Client: The target is small ribosomal subunit protein bS6 from an unclassified Zixibacteria bacterium: MEQKEVIGGEKLRIYETIFVLDPSLDEHAIQKEIEKVEQLIINHQGRIIKNEKWGMKKFAYPIKKKLQGYYTLVYFEGAGNIPTELERSYELNESCLRYLTVVSEEKGKQPEGEENKEVVKTNASPSE

The starting minibinder is: MSLSERFDELFEDFKEFMKEVQDLVPSSLLIELFMSFFSGDPKEAFEKAYSAMERILERIKSKSKKLYIQLKRLLDNLKELFEEYYEEQQ

Computed backbone of the complex, before any changes:
Amino acid sequence: MEQKEVIGGEKLRIYETIFVLDPSLDEHAIQKEIEKVEQLIINHQGRIIKNEKWGMKKFAYPIKKKLQGYYTLVYFEGAGNIPTELERSYELNESCLRYLTVVSEEKGKQPEGEENKEVVKTNASPSE
Amino acid sequence: MSLSERFDELFEDFKEFMKEVQDLVPSSLLIELFMSFFSGDPKEAFEKAYSAMERILERIKSKSKKLYIQLKRLLDNLKELFEEYYEEQQ
């Protein structure tokens, strides 16, 4: 049994947080916004599992007068207060158009995968 | 209230619902529902949202009558908003 389940202490869960950024941000600014999200998670003793940059996507209806936005999905492990702190941060961030944080269906890492650091590649962004 | 403001309120209601149901359904369905609002074509967006909500309904039907009724109400509201949006695009 892995130590990810509750063991008489604070319950750790895997979460997914998805957020949509203002399309006027360039790649550098987008990266800084993503780092802010990850740093908030780390500052609350969370652990980043991976992030997936889904890129610019058009909206079905205008949101804050924008017609598109940049989507990022981050998986993390941590205590249940982190989703609340993330939402507070998103609400104060004028560059963040929409967001959602939910418990992940992922139950843990695959045994073969071990906590690799070379995990997920960013998509079309510069490979490095 | 403007149509844009009504979409914003509905989205907030969906967000609260998704958090209440997150332990009963796979996160992939909730993310799918979230993403459906951001498809570039309103008709496609509604069809994707409707499909995701139907699958969520089936998973919660036997688990919580309260959540089932709540989602049905949200679906009705979504349908009304997209129908009005289609009319304004004509």

Consultant: All structures and binding effects here are predictions, presumably reasonable guesses, and none is measured.

Client: The first candidate has glycine in place of Phe7, which rests on target Tyr61, and asparagine in place of Lys15, which touches target Leu100 and hydrogen-bonds to Tyr99. Is binding better or worse than with the reference, our best design so far?

Consultant: Far worse, by prediction. Both new residues only graze the target, and glycine may also weaken the first helix.

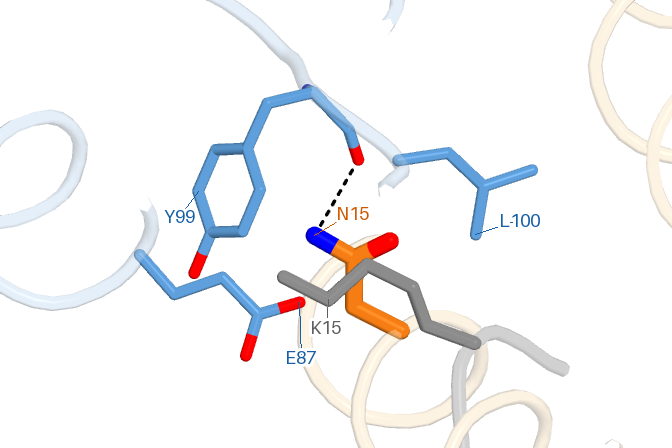
Asparagine in place of Lys15, with the old side chain gray, the new orange, and target Glu87, Tyr99 and Leu100 blue. The close-ups each come from a single predicted structure, whose polar contacts are dashed; the discussion ignores those that don't recur across predictions.

Client: Gln22 touches target Val102 and hydrogen-bonds to Val103's backbone; Phe37 brushes target Ala60 and Tyr61. Would tryptophan in place of Gln22 and tyrosine in place of Phe37 bind better or worse?

Consultant: Worse than the reference, as modelled. Tryptophan reaches target Pro83 and Thr101, and tyrosine meets Tyr61, but the added packing may not repay the lost hydrogen bond.

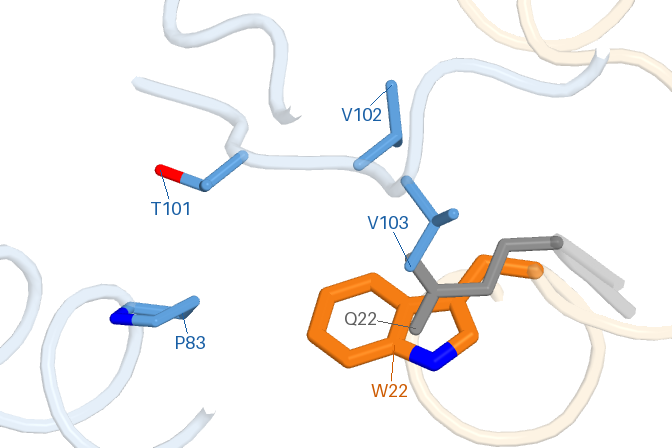
Tryptophan in place of Gln22, near target Pro83, Thr101, Val102 and Val103.

Client: Phe11 lies against target Arg98, and Ser39 shares a backbone hydrogen bond with target Ala60. Say what tryptophan in place of Phe11 and aspartate in place of Ser39 do to the interaction.

Consultant: They are predicted to loosen it. Both keep those contacts, so the cause is unclear, though binder Gln22, Ser27 and Ile31 lose some of theirs.

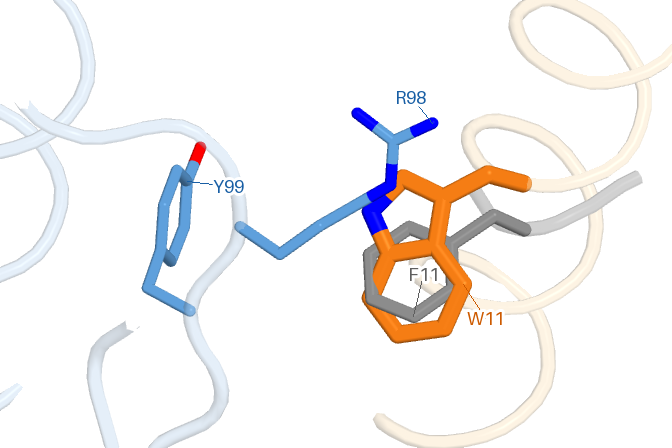
Tryptophan in place of Phe11, beside target Arg98 and Tyr99.

Client: Would methionine in place of Phe11, again at target Arg98, and tyrosine in place of Phe37, near target Tyr61, destabilise the complex?

Consultant: Yes, it is likely much less stable. Methionine still meets Arg98, and Tyr37 gains Tyr61 packing and a backbone bond to target Ala60, but binder Asp23 loses its salt bridge to target Arg13. Arginine's flat end may prefer an aromatic neighbour.

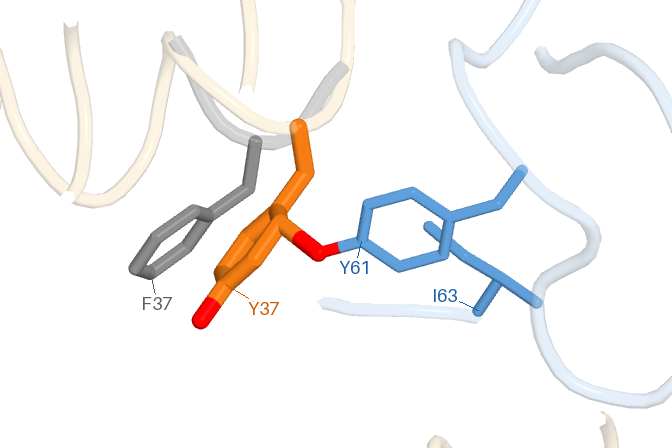
Tyrosine in place of Phe37, beside target Tyr61 and Ile63.

Client: Pro26 touches target Glu105, and Leu30 target Val102. Can glycine in place of Pro26 and arginine in place of Leu30 out-bind the reference?

Consultant: No, the prediction falls far short. Glycine nearly loses Glu105, while arginine stays on Val102. A floppier loop and a charge against a nonpolar residue could both cost.

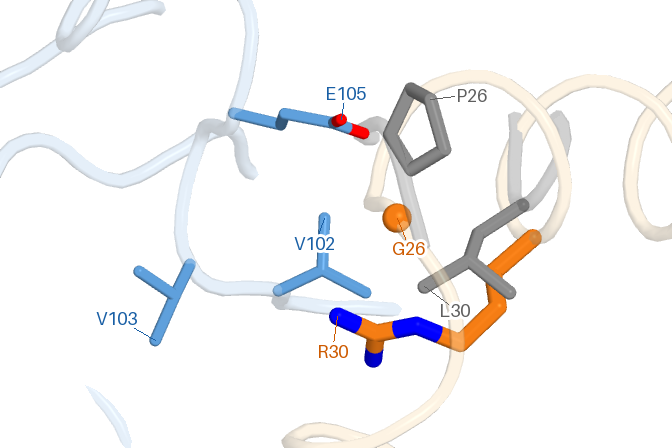
Arginine in place of Leu30 and glycine in place of Pro26, near target Val102, Val103 and Glu105.

Client: Gly40 skims target Lys58 through Ala60, and Pro42 skims Ala60. Would leucine in place of Gly40 and valine in place of Pro42 help or hurt?

Consultant: Hurt badly, the prediction says. Leucine gains packing on Lys58, and valine adds nothing. Perhaps this turn depends on backbone shapes that glycine and proline favor.

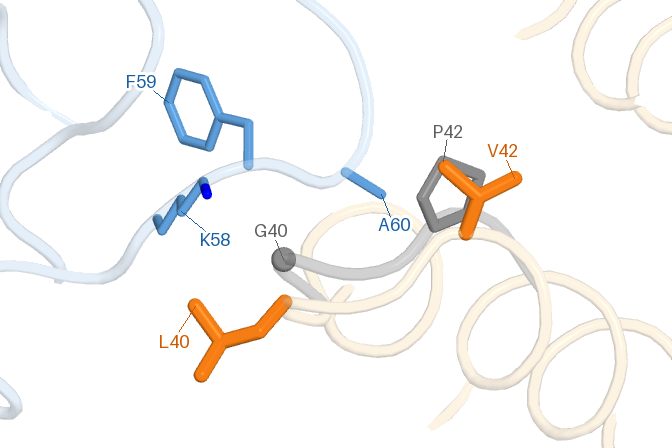
Leucine in place of Gly40 and valine in place of Pro42, near target Lys58, Phe59 and Ala60.

Client: Gly40 and Ala45 both lie lightly against target Ala60. Tell me whether isoleucine in place of Gly40 and methionine in place of Ala45 leave binding better or worse.

Consultant: Worse, as computed, although isoleucine reaches target Lys58 and methionine covers Ala60 and Tyr61. Again the loop may need its glycine.

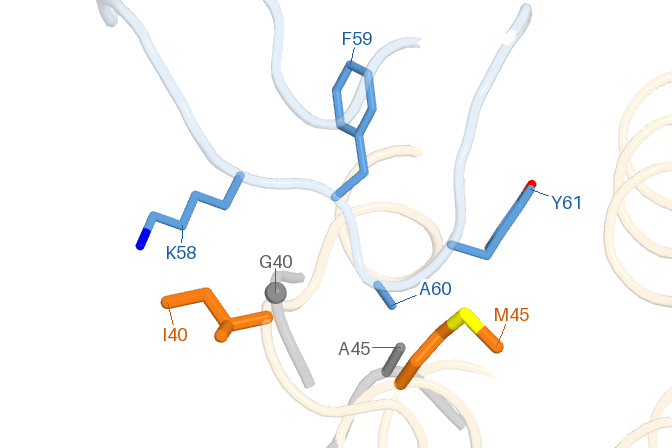
Isoleucine in place of Gly40 and methionine in place of Ala45, near target Lys58 through Tyr61.

Client: Ala45 grazes target Ala60, while Tyr85 bonds to that residue's backbone and leans on target Tyr61. Would lysine in place of Ala45 and proline in place of Tyr85 bind better or worse?

Consultant: Far worse than the reference, by prediction. Lysine only brushes Tyr61, and proline loses steady contact and probably disrupts the fourth helix.

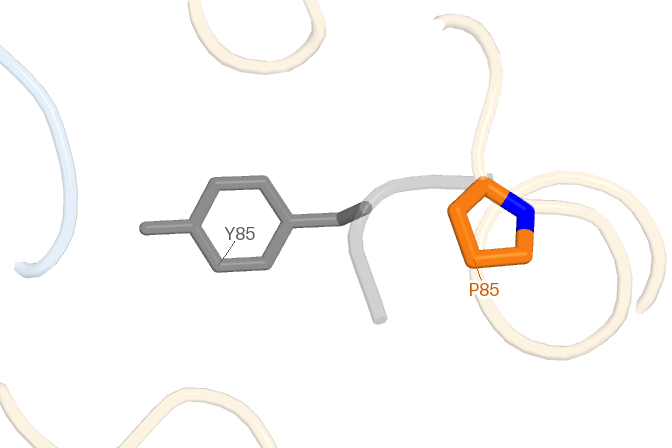
Proline in place of Tyr85, with the old binder overlaid on the new pose and no target residue near enough to draw.

Client: Leu30 touches target Val102; Phe34 sits among target Ile18, Val20, Arg98, Tyr99 and Leu100. What do phenylalanine in place of Leu30 and leucine in place of Phe34 do?

Consultant: They loosen the modelled interaction greatly. Phe30 keeps Val102, but Leu34 holds only Ile18 and Leu100, probably underfilling this largely hydrophobic patch.

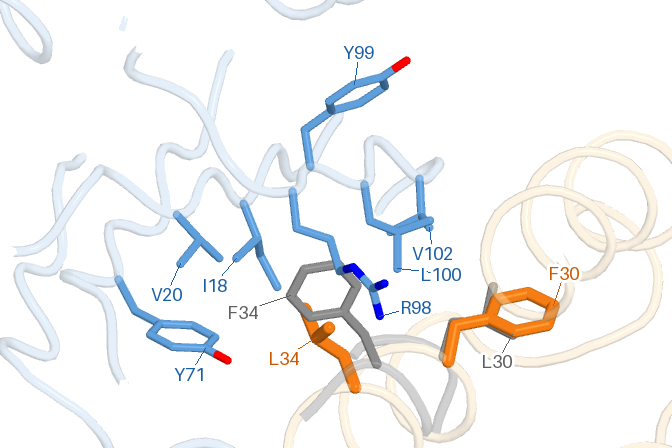
Leucine in place of Phe34 and phenylalanine in place of Leu30, near target Ile18, Val20, Leu100 and Val102.

Client: Asp23 pairs with target Arg13, and Phe34 covers that patch. Would you expect asparagine in place of Asp23 and tyrosine in place of Phe34 to destabilise the complex?

Consultant: Yes, the predicted loss is large. Neutral asparagine lets go of Arg13. Tyrosine bonds to target Tyr99's backbone but leaves Val20, so its hydroxyl may fit poorly.

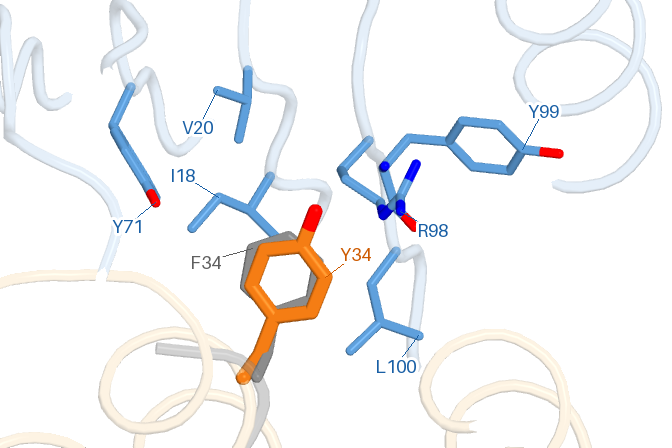
Tyrosine in place of Phe34, among target Ile18, Val20, Arg98, Tyr99 and Leu100.

Client: Can tyrosine in place of Leu30, at target Val102, with leucine in place of Phe34, in the same patch, out-bind the reference?

Consultant: No, it is computed to fall far short. Tyr30 keeps Val102, but Leu34 retains only target Leu100. The binder shifts, and its Lys15 and Gln22 lose hydrogen bonds, suggesting Phe34 helps seat it.

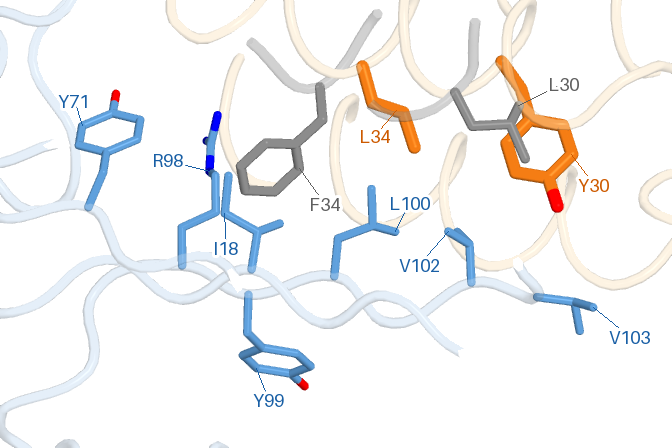
Leucine in place of Phe34 and tyrosine in place of Leu30, near target Ile18, Leu100 and Val102.

Client: Ser4 hardly reaches target Pro62; Phe38 contacts target Phe59, Ile63, Tyr71 and Arg98. Would leucine in place of Ser4 and asparagine in place of Phe38 help or hurt?

Consultant: Help, by prediction, so this becomes the reference. Leucine settles on target Tyr61 and Pro62, while asparagine keeps only Tyr71. New hydrophobic packing may explain the gain, or relief of crowding at 38; the mutations aren't separated.

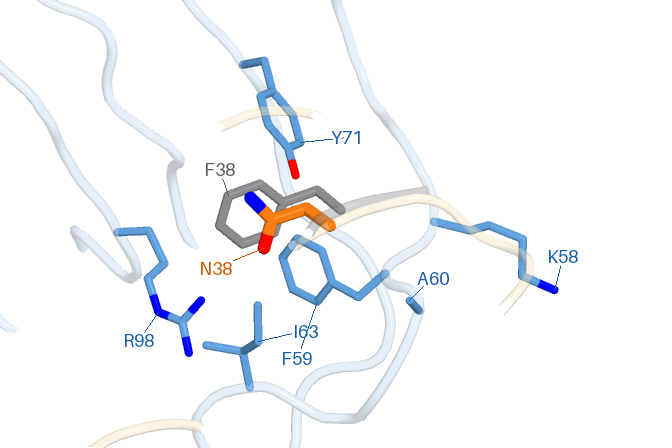
Asparagine in place of Phe38, near target Phe59, Ile63, Tyr71 and Arg98.

Client: Lys15 bonds to target Tyr99, and Ser39 to target Ala60. Do serine in place of Lys15 and threonine in place of Ser39 leave binding better or worse?

Consultant: Neither; predicted binding looks about equal, and the reference stays. Serine largely releases Tyr99, while threonine's backbone bonds to target Lys58 instead. Either the effects cancel or both are small.

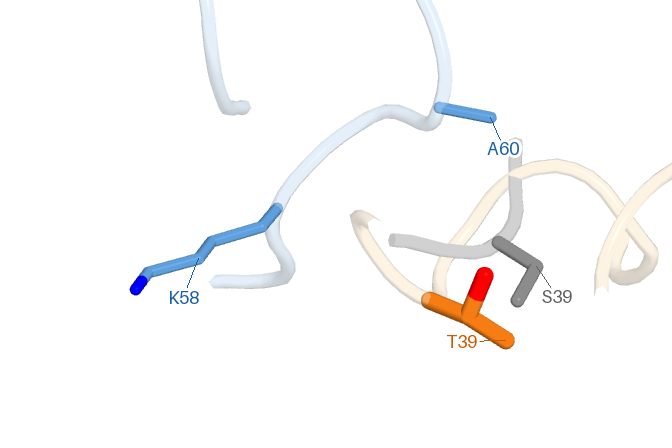
Threonine in place of Ser39, near target Lys58 and Ala60.

Client: Phe34 now also touches target Tyr71, and Ala45 still grazes target Ala60. Would tryptophan in place of each bind better or worse?

Consultant: Far worse than the reference, as modelled. Trp34 keeps the same partners, and Trp45 finds no lasting one. The contacts don't explain it, though the added bulk may strain the fit.

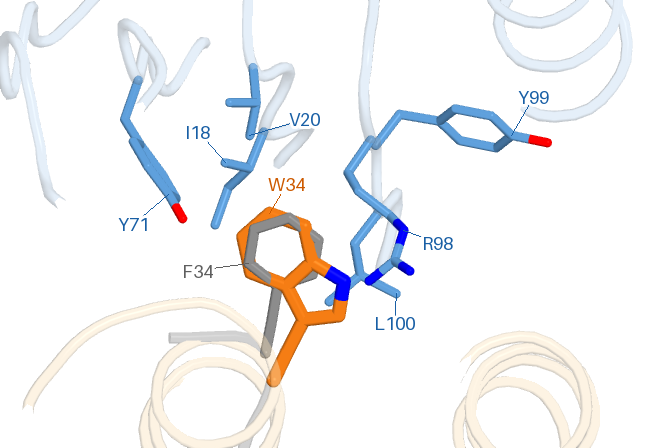
Tryptophan in place of Phe34, among target Ile18, Val20, Tyr71 and Arg98 through Leu100.

Client: Gln22 bonds to target Val103's backbone; Asp41 has no regular partner. Say what arginine in place of Gln22 and serine in place of Asp41 do.

Consultant: They sharply loosen the predicted interaction. Serine just brushes target Ala60. Arginine gives up the backbone bond and pairs with target Glu87, which binder Lys19 loses, so it apparently just takes over an existing salt bridge.

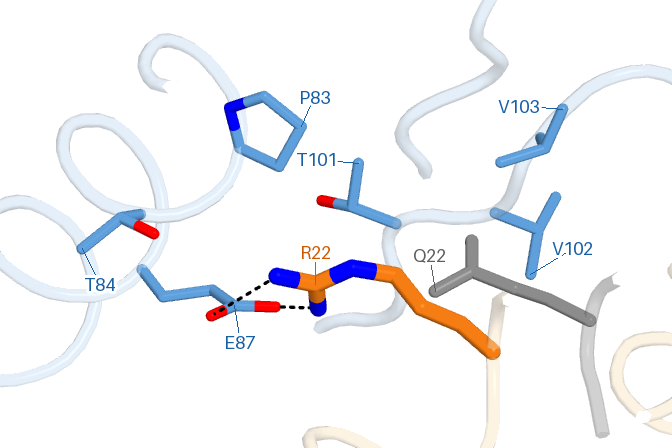
Arginine in place of Gln22, near target Glu87, Val102 and Val103.

Client: Leu4 rests on target Tyr61 and Pro62, and Ile31 on target Ile18 and Trp54. Would lysine in place of Leu4 and leucine in place of Ile31 destabilise the complex?

Consultant: Yes, it is likely destabilised. Lysine only skims Pro62, and Leu31 trades Trp54 for target Leu73. That fits a useful hydrophobic contact at 4, without isolating it.

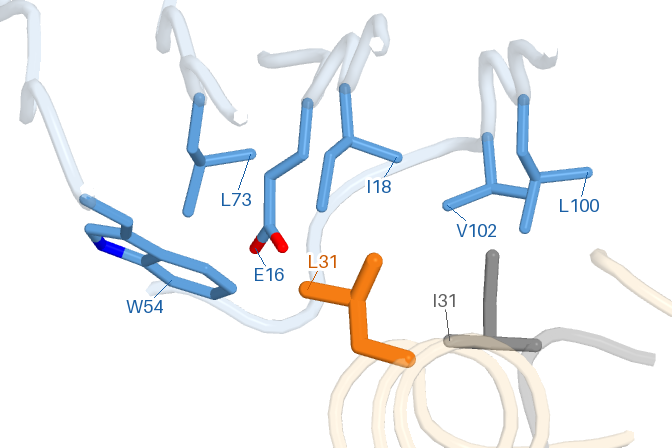
Leucine in place of Ile31, near target Ile18, Trp54 and Leu73.

Client: Asp8 forms a salt bridge with target Arg98, which Phe34 also touches. Can asparagine in place of Asp8 and leucine in place of Phe34 out-bind the reference?

Consultant: No, it falls far short in prediction. The salt bridge becomes a hydrogen bond, and Leu34 keeps only target Ile18 and Leu100, again probably too small for the patch.

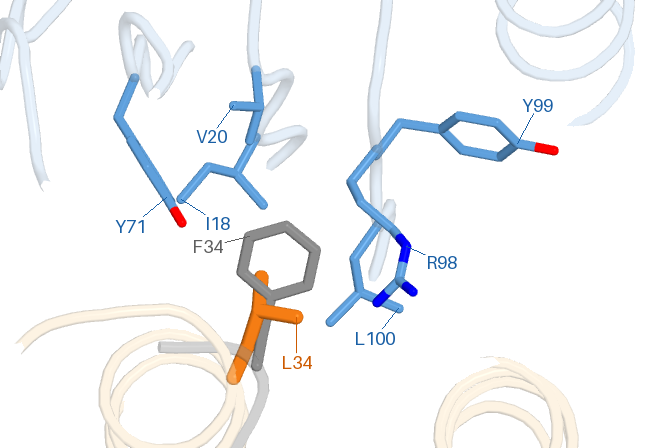
Leucine in place of Phe34, near target Ile18, Val20, Tyr71 and Leu100.

Client: Phe7 leans on target Tyr61, and Asp8 pairs with target Arg98. Would alanine in place of Phe7 and serine in place of Asp8 help or hurt?

Consultant: Hurt, as computed. Alanine still touches Tyr61, but with less surface, and serine loses the salt bridge. Either could be responsible.

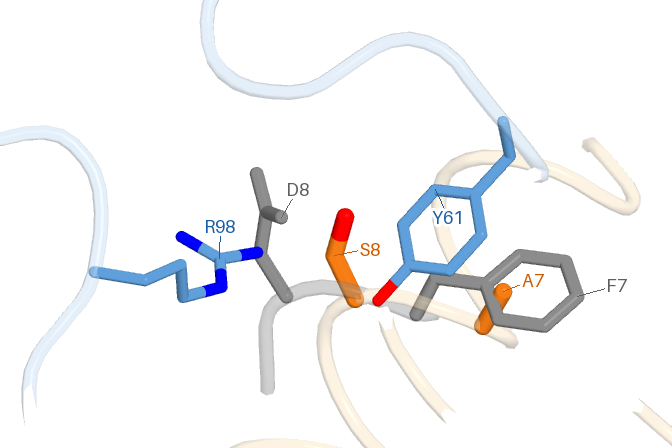
Serine in place of Asp8 and alanine in place of Phe7, near target Tyr61 and Arg98.

Client: With Phe11 on target Arg98 and Ser39 bonded to target Ala60, does tryptophan in place of Phe11 plus threonine in place of Ser39 leave binding better or worse?

Consultant: Better, by prediction, and both carry forward. Tryptophan stays on Arg98; threonine now contacts target Lys57 and Tyr71, hydrogen-bonding to the latter. Its methyl and hydroxyl plausibly suit that site, but each mutation appeared earlier without a gain, so context seems to matter.

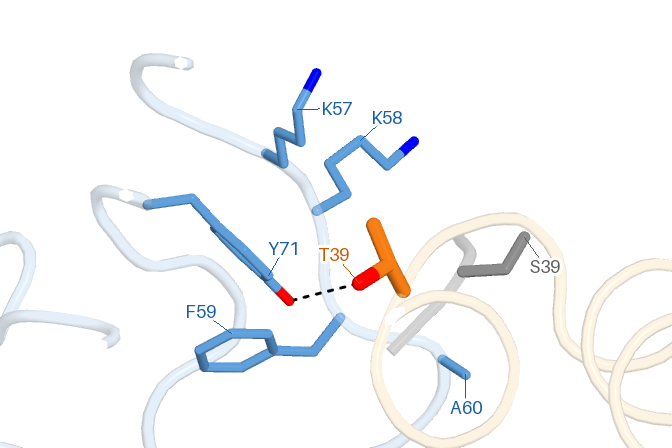
Threonine in place of Ser39, near target Lys57, Lys58, Ala60 and Tyr71.

Client: Which design is best overall?

Consultant: This last one, carrying Leu4, Trp11, Asn38 and Thr39. It has a confidently modelled interface and is predicted to bind far better than the start: MSLLERFDELWEDFKEFMKEVQDLVPSSLLIELFMSFNTGDPKEAFEKAYSAMERILERIKSKSKKLYIQLKRLLDNLKELFEEYYEEQQ

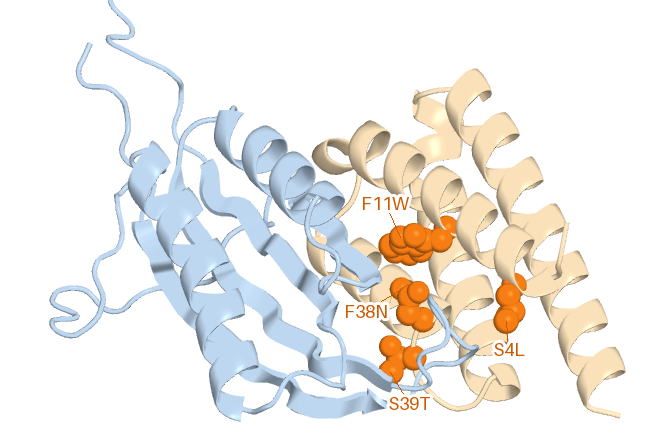
The final complex, with the target pale blue, the binder pale orange and the changed side chains as orange spheres.

Client: What does this target want from a binder?

Consultant: Mutations came in pairs, so single positions are inferences. The predictions favor phenylalanine at 34, over target Ile18, Val20 and Leu100, flanked by the binder's hydrophobic Met18, Leu30, Ile31 and Met35. They favor Leu4, Phe7 and Tyr85 around target Tyr61, and an aromatic at 11 against Arg98.

Among polar contacts, they favor binder Asp8, Lys19 and Asp23 opposite target Arg98, Glu87 and Arg13, with Gln22 bonding to the target's backbone. Small polar residues suit 38 and 39: Asn38 finally bonds to target Arg98, and Thr39 to Tyr71. Binder Lys15 appears more negotiable.

They disfavor resizing Phe34 or adding a hydroxyl to it, neutralising those aspartates, adding bulk at 40 or 45, and putting glycine or proline mid-helix. Extra contacts alone often fail to improve predicted binding.